The target was a CopG-like ribbon-helix-helix domain-containing protein from the TACK group.

Target sequence: MKRVEVYLSDEQYEKWKQKAESEGMSVSSFVKKAVESAFSNGFVGKKDEMIAKLEERVSDLEYELDLVMFALDKVDNALKKLNRGEKLELNDFVYSTDEGK

Starting nanobody, numbered sequentially along the chain: QVQLQESGGGSVQAGGSLRLSCVASGSDRPILQMDWYRQAPGKQRELVAGIDYFGLTAYGDFVKGRFTISRDNAKNTVYLQMDSLKPEDTAVYYCAAKRYDSRGNLVTYWGHGTQVTVSS

The two are predicted to dock like this:
Amino acid sequence: MKRVEVYLSDEQYEKWKQKAESEGMSVSSFVKKAVESAFSNGFVGKKDEMIAKLEERVSDLEYELDLVMFALDKVDNALKKLNRGEKLELNDFVYSTDEGK
Amino acid sequence: QVQLQESGGGSVQAGGSLRLSCVASGSDRPILQMDWYRQAPGKQRELVAGIDYFGLTAYGDFVKGRFTISRDNAKNTVYLQMDSLKPEDTAVYYCAAKRYDSRGNLVTYWGHGTQVTVSS
């Protein structure tokens, strides 16, 4: 049997003690259970960090997709205009077509 | 929702200059288009200048090289430098911004307007 020691402030110890008692266990059993849970689920900070990273990447992709869609929409409108035999003007690439759709 | 705040309006003598600014806030999506419109009493609102995210610009015919639009994408801010101002330029100037909403629709947001008055 091996012993592990952790240094806590008095305030930290009382918080851990209160939590352990609310769950009907010793401080030692509470700490052991919490550590065993971390092996199964990973540390909360690590999983939360991974989720935050993914959300950031999705947000960046959505941002870039908006730019691409806008540029493609302008190109599509220009091709439709050319297909009708019309000439392109610079303003065709700046103004929105929302009032003419 | 996107909020637009215009500034830089005021009174000036004919031949003078003003610089308008408009800041867009509250958007986590790119502001794809930013425009300046104006409306004088009894007249229809008309395009003064527009600029897209990529820096392409367009101007109303009446501008005749007197105004310059520019933008700072990092600050979501558009500028209108107005030179050689004429009494005919007296109007309320509105900022407009376009972006996609969550459903993919291109939506226009409007500012409150800033008064520009040019005295003869």

All structures and binding outcomes described here were computed, not measured.

The first trial, F54->L/Y100->L, was predicted to impair binding severely. The binder's F54 in CDR2 had rested against target L67 and A71, while its Y100 in CDR3 had covered target D66, M69 and F70 and hydrogen-bonded to the F70 backbone. The variant could not be placed reliably, perhaps because leucine offers less surface than either ring and no side-chain hydrogen bond.

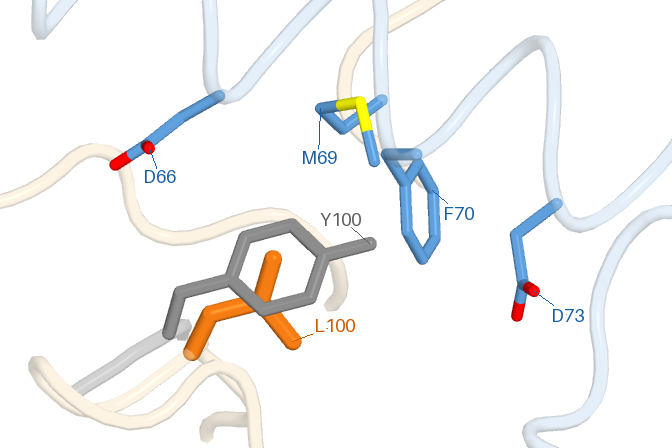
Y100->L near target D66, M69, F70 and D73, with the variant laid onto the earlier pose, the old side chain gray, the new one orange and target residues blue. Throughout, dashed lines are the polar contacts of just the one model drawn; a bond that most other predictions lack is treated as absent in the text.

For R29->Y/T108->K, the predicted effect was strongly negative. R29 in CDR1 had formed a salt bridge with target D66, and T108 in CDR3 had only grazed target D98. No dependable pose emerged. Tyrosine cannot replace arginine's charge, which may have mattered, although neither swap was tested alone.

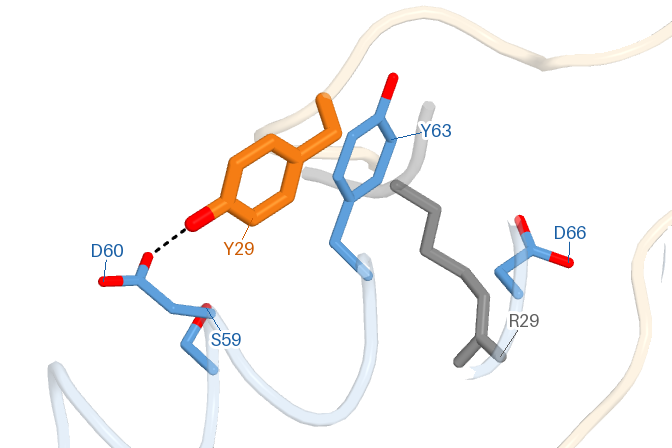
R29->Y beside target S59, D60, Y63 and D66.

The CDR1 variant L32->V/Q33->G was a poorer predicted binder. The shorter valine kept leucine's contact with target F70 but no longer reached L67, and glycine gave up glutamine's contact and backbone hydrogen bond with target V94. The binder's F54 also left target A71. A new hydrogen bond from binder Y100 to target D73 apparently did not compensate.

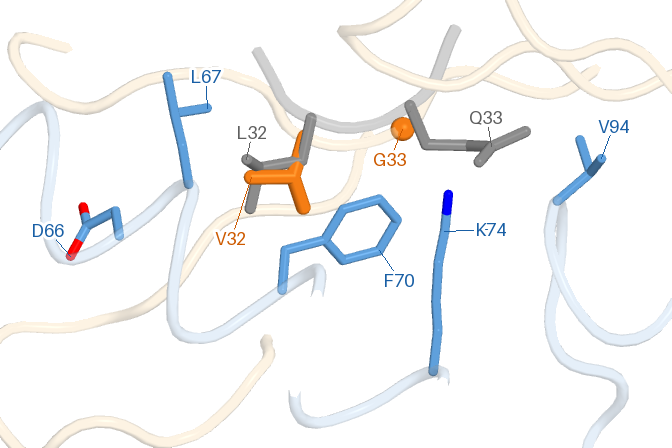
L32->V/Q33->G among target L67, F70 and V94.

With I51->Q/T57->A, predicted binding was essentially unchanged. Both CDR2 positions brushed target V94 before and after, and position 57 also skimmed target L90, suggesting that these side chains contributed little. The starting nanobody remained the best design so far.

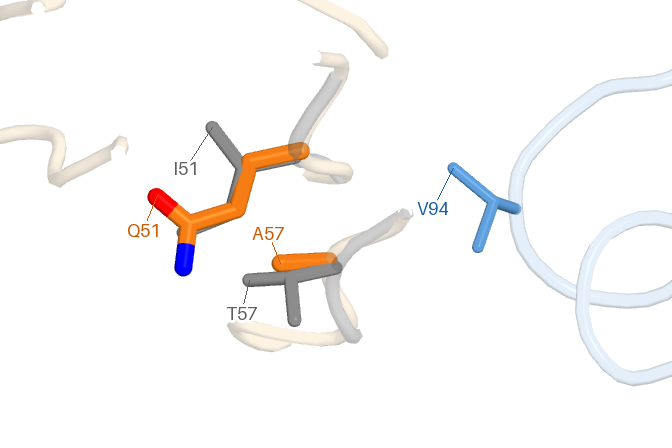
I51->Q/T57->A near target V94.

Y53->F/L56->K, also in CDR2, was predicted to diminish binding. Phenylalanine still lay against target Y63 and L67 but lacked the hydroxyl that had hydrogen-bonded to Y63. Lysine kept leucine's contact with target F93, while bringing a charge to a nonpolar neighbor. The pose shifted, separating binder Q33 from the surface of target V94 and binder A58 from target N91. Either swap could have been responsible.

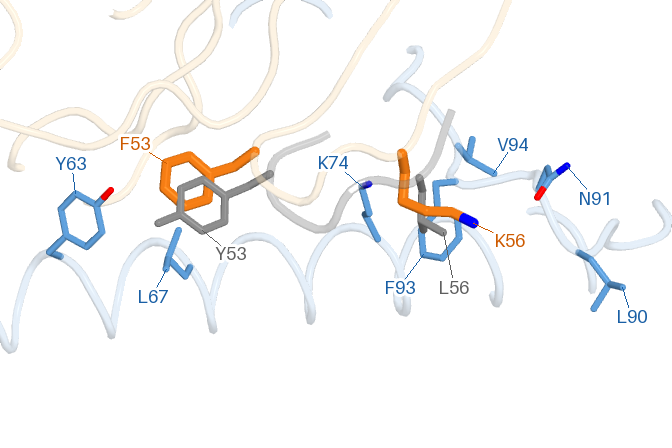
Y53->F/L56->K with target Y63, L67 and F93.

L32->P/K98->R was a far poorer predicted binder. L32 had sat against target L67 and F70, and the binder's K98 in CDR3 had paired with the target's D98. The variant's position was too uncertain to assign contacts. Arginine preserves the charge, so proline's shorter reach and constrained backbone seemed the likelier cause, though this was not isolated.

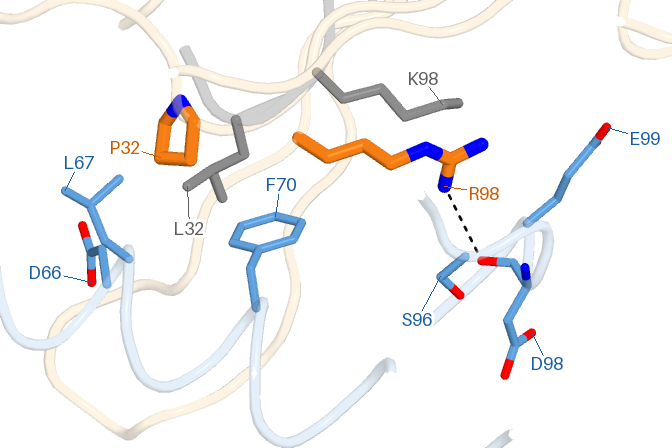
L32->P/K98->R near target L67, F70 and D98.

P30->A/D52->E was predicted to improve binding. In CDR1, proline had touched target Y63, D66 and L67, whereas alanine here retained only Y63. In CDR2, glutamate preserved aspartate's contact with target F70 and its salt bridge to K74. The gains came elsewhere: binder Q33 met target Y95 and hydrogen-bonded to its backbone, and framework Y37 bonded to the backbone of target T97. A more flexible CDR1 or a longer acidic side chain may have let the nanobody settle against this target loop. Both swaps were carried forward into the best design so far.

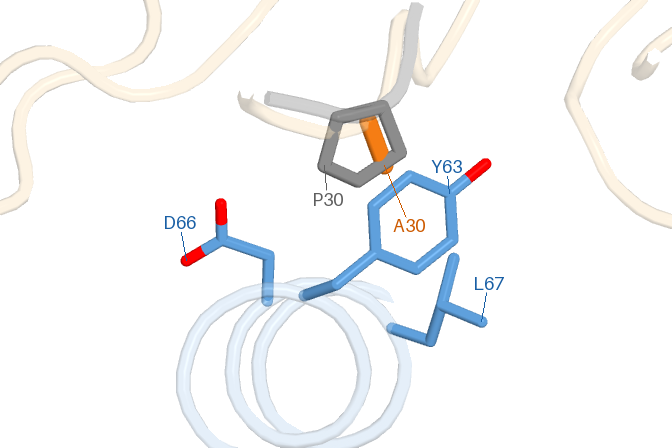
P30->A beside target Y63, D66 and L67.

The predicted effect of A30->W/I51->F was strongly negative. Tryptophan touched target Y63 as alanine had, and phenylalanine lost isoleucine's faint contact with target V94. Meanwhile, binder L32 parted from target L67, and binder L56 from target F93. The added bulk may have displaced these neighbors from their nonpolar partners.

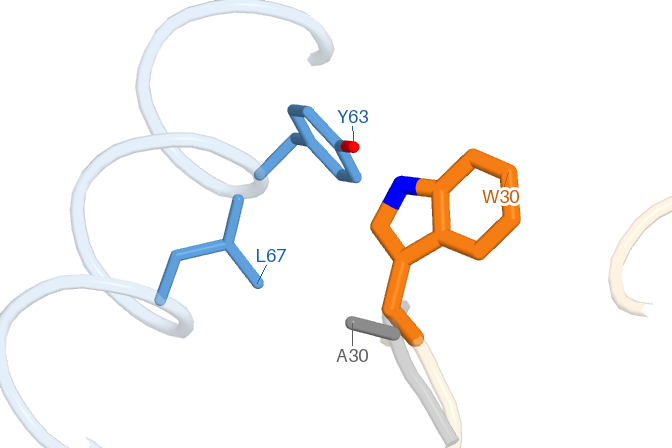
A30->W beside target Y63 and L67.

D28->K/L56->I gave a better predicted binder. Aspartate in CDR1 had grazed target Y63, and lysine lightly touched both S59 and Y63. Isoleucine kept leucine's contact with target F93, and binder E52 now also lay against target K74. Replacing a negative charge with a positive one plausibly suited this acidic target helix, but the two contributions could not be separated. This variant became the best design so far.

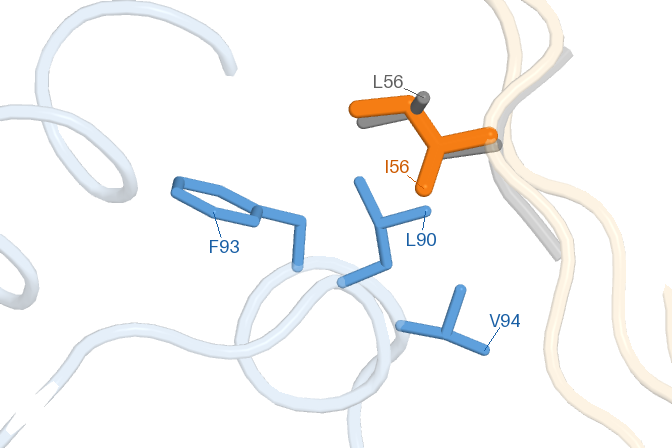
L56->I near target L90, F93 and V94.

F54->W/L106->S was predicted to diminish binding sharply. F54 had by then been nestled against target L67, F70 and A71, and L106 in CDR3 against target Y95. No reliable binding arrangement was found. Tryptophan may have been too large for its site, while serine removed a nonpolar partner for the tyrosine ring.

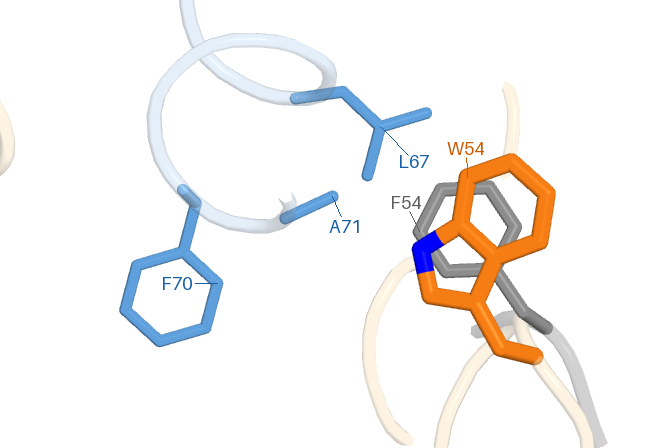
F54->W among target L67, F70 and A71.

D35->W/R103->G was likewise predicted to impair binding greatly. Aspartate at the end of CDR1 had only skimmed target V94, whereas tryptophan pressed against Y95. Position 103 in CDR3 had no lasting contact in either form. Binder Q33 gained target F70, but the hydrogen bonds from binder Q33 and K98 to the backbone of target Y95 and S96 disappeared, as did the contact between binder A58 and target N91. The large ring may have pushed the target loop out of register.

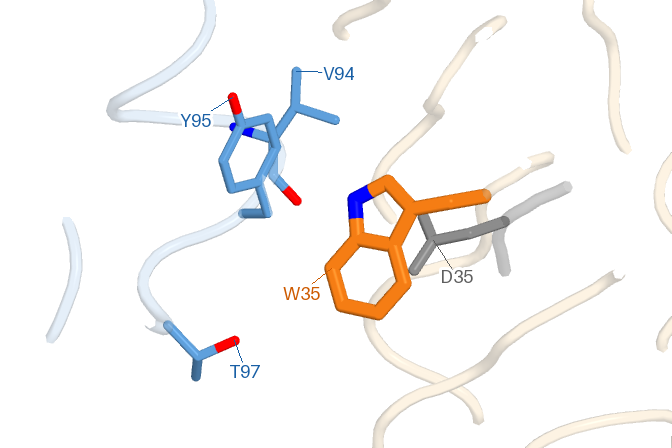
D35->W beside target V94, Y95 and T97.

For L32->R/D35->H, the predicted effect was again negative and large. Leucine had engaged target L67 and F70, with aspartate at the fringe of target V94, and the variant could not be positioned with confidence. A charged arginine would be expected to suit that hydrophobic patch poorly, though histidine may also have contributed.

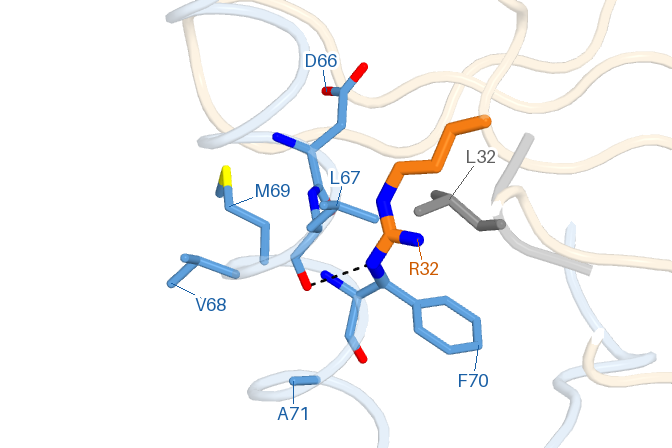
L32->R near target D66, L67 and F70.

K28->R/Q33->E was a poorer predicted binder. Where lysine had made only glancing contacts, arginine formed a salt bridge with target E56 and a hydrogen bond to S59. Glutamate kept glutamine's contacts with target V94 and Y95, including the backbone hydrogen bond, and binder K98 moved its own bond from the backbone of target S96 to that of Y95. These contacts did not explain the decline, although burying glutamate's charge might have been costly.

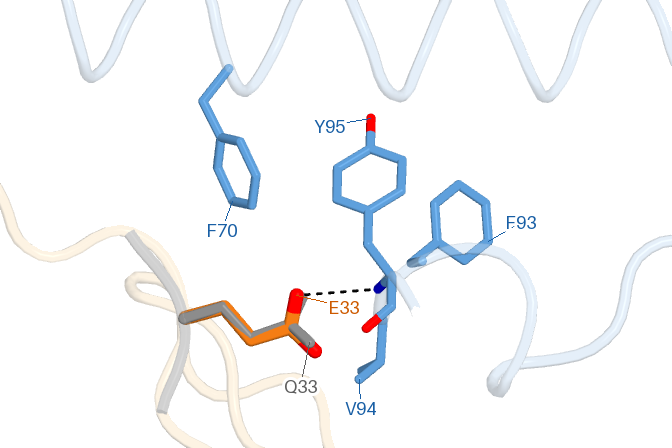
Q33->E among target F70, F93, V94 and Y95.

Y53->I/Y100->F was predicted to impair binding. Isoleucine touched target L67 and F70 but abandoned Y63 and its hydrogen bond. Phenylalanine still covered target D66, M69 and F70, without the bond to the F70 backbone. Binder L32 gained target D66, but both it and A30 left target L67, and binder E52 lay less closely against target K74. The tyrosine hydroxyls may have helped hold the loops in place.

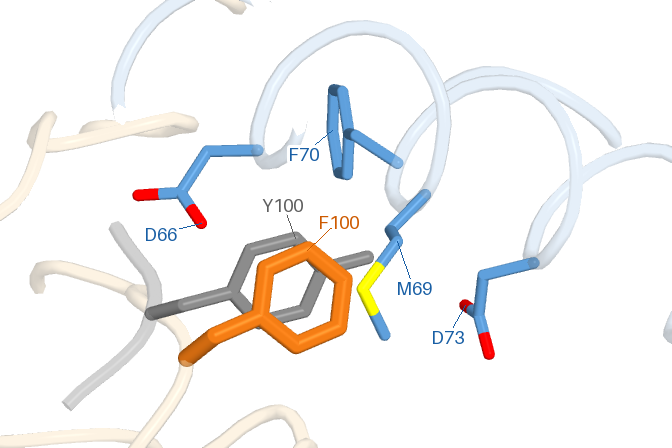
Y100->F beside target D66, M69, F70 and D73.

The swaps L32->I/Y53->R produced a much poorer predicted binder. Both original residues had leaned on target L67, with L32 also meeting F70 and Y53 bonding to Y63. No trustworthy pose remained. Altered branching and a new charge beside the same nonpolar residue may have spoiled the fit.

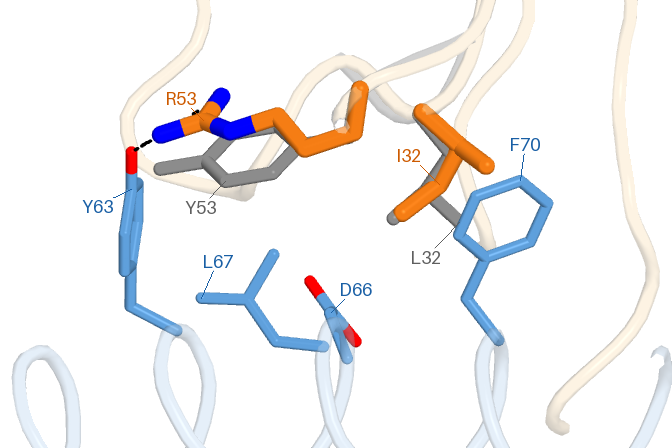
L32->I/Y53->R near target Y63, D66, L67 and F70.

I56->V/V107->T made no appreciable difference to predicted binding. Valine at position 56 touched target V94 instead of F93, apparently an even exchange, and position 107 in CDR3 made no sustained contact before or after. Neither swap was carried forward.

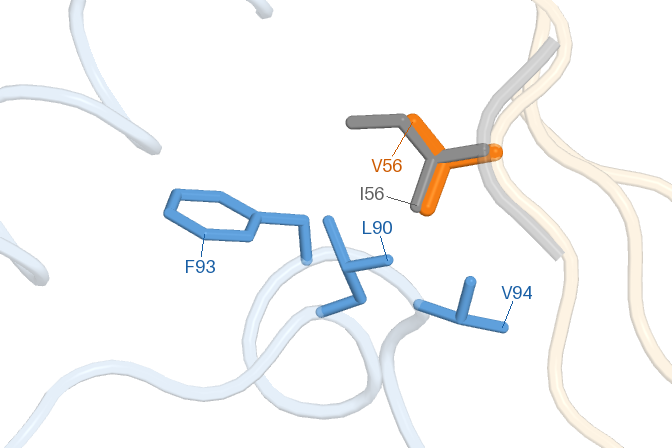
I56->V near target L90, F93 and V94.

L32->I/Y53->P was predicted to diminish binding severely. Isoleucine kept target L67 and F70 and added D66, while proline touched L67 and F70 but lost Y63 and its hydrogen bond. The pose shifted: binder Y100 gained bonds to target D73 and the M69 backbone, and binder Q33 reached target F70, but binder A30, Q33 and E52 loosened from target L67, V94 and K74, respectively. As with the other replacements of Y53, losing the link to target Y63 may have contributed.

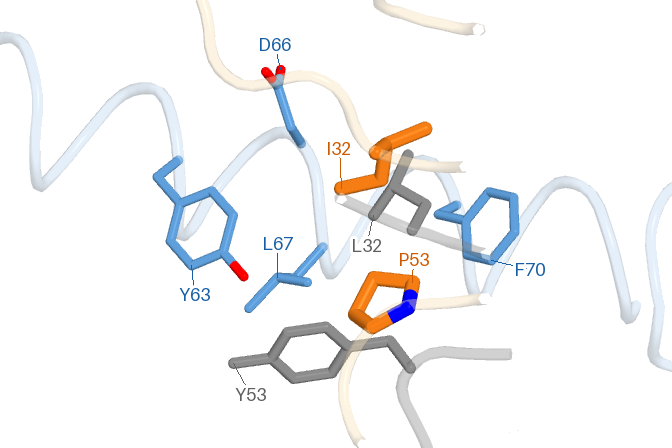
L32->I/Y53->P among target Y63, D66, L67 and F70.

The best design overall carried D28->K/P30->A/D52->E/L56->I. It was a better predicted binder than the starting nanobody, with a modelled interface of moderate confidence.

Final sequence: QVQLQESGGGSVQAGGSLRLSCVASGSKRAILQMDWYRQAPGKQRELVAGIEYFGITAYGDFVKGRFTISRDNAKNTVYLQMDSLKPEDTAVYYCAAKRYDSRGNLVTYWGHGTQVTVSS

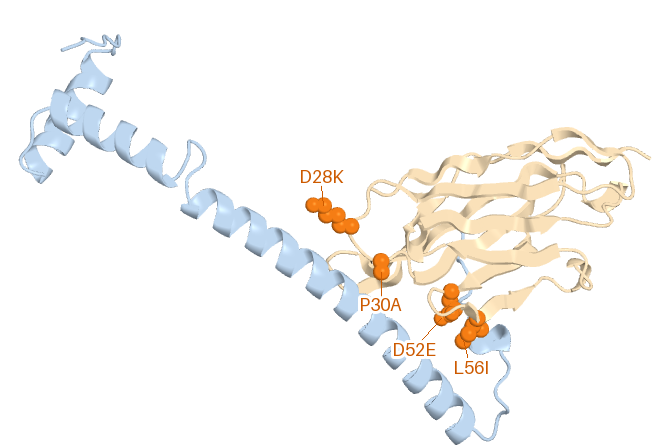
The final complex, with the target pale blue, the binder pale orange and side chains that differ from the start as orange spheres.

The predictions favored a binder that covered the target's helical patch of Y63, L67, F70 and A71 with closely fitted nonpolar side chains: a small alanine at 30, leucine at 32 and phenylalanine at 54. Tyrosines at binder positions 53 and 100 added hydrogen bonds to target Y63 and the F70 backbone. Complementary charges flanked this core, with binder R29 facing target E62 and D66, and binder E52 facing target K74. Along target F93 to T97, the predictions favored an aliphatic residue at binder position 56, leucine at 106, and hydrogen bonding to the target backbone from binder Q33, Y37 and K98.

Because swaps came in pairs, the preferences at single positions remained inferences. The predictions disfavored variants with tryptophan at binder positions 30, 35 or 54, proline or arginine at 32 or 53, or the loss of either core tyrosine's hydroxyl. New contacts did not ensure better predicted binding, particularly when existing ones were lost.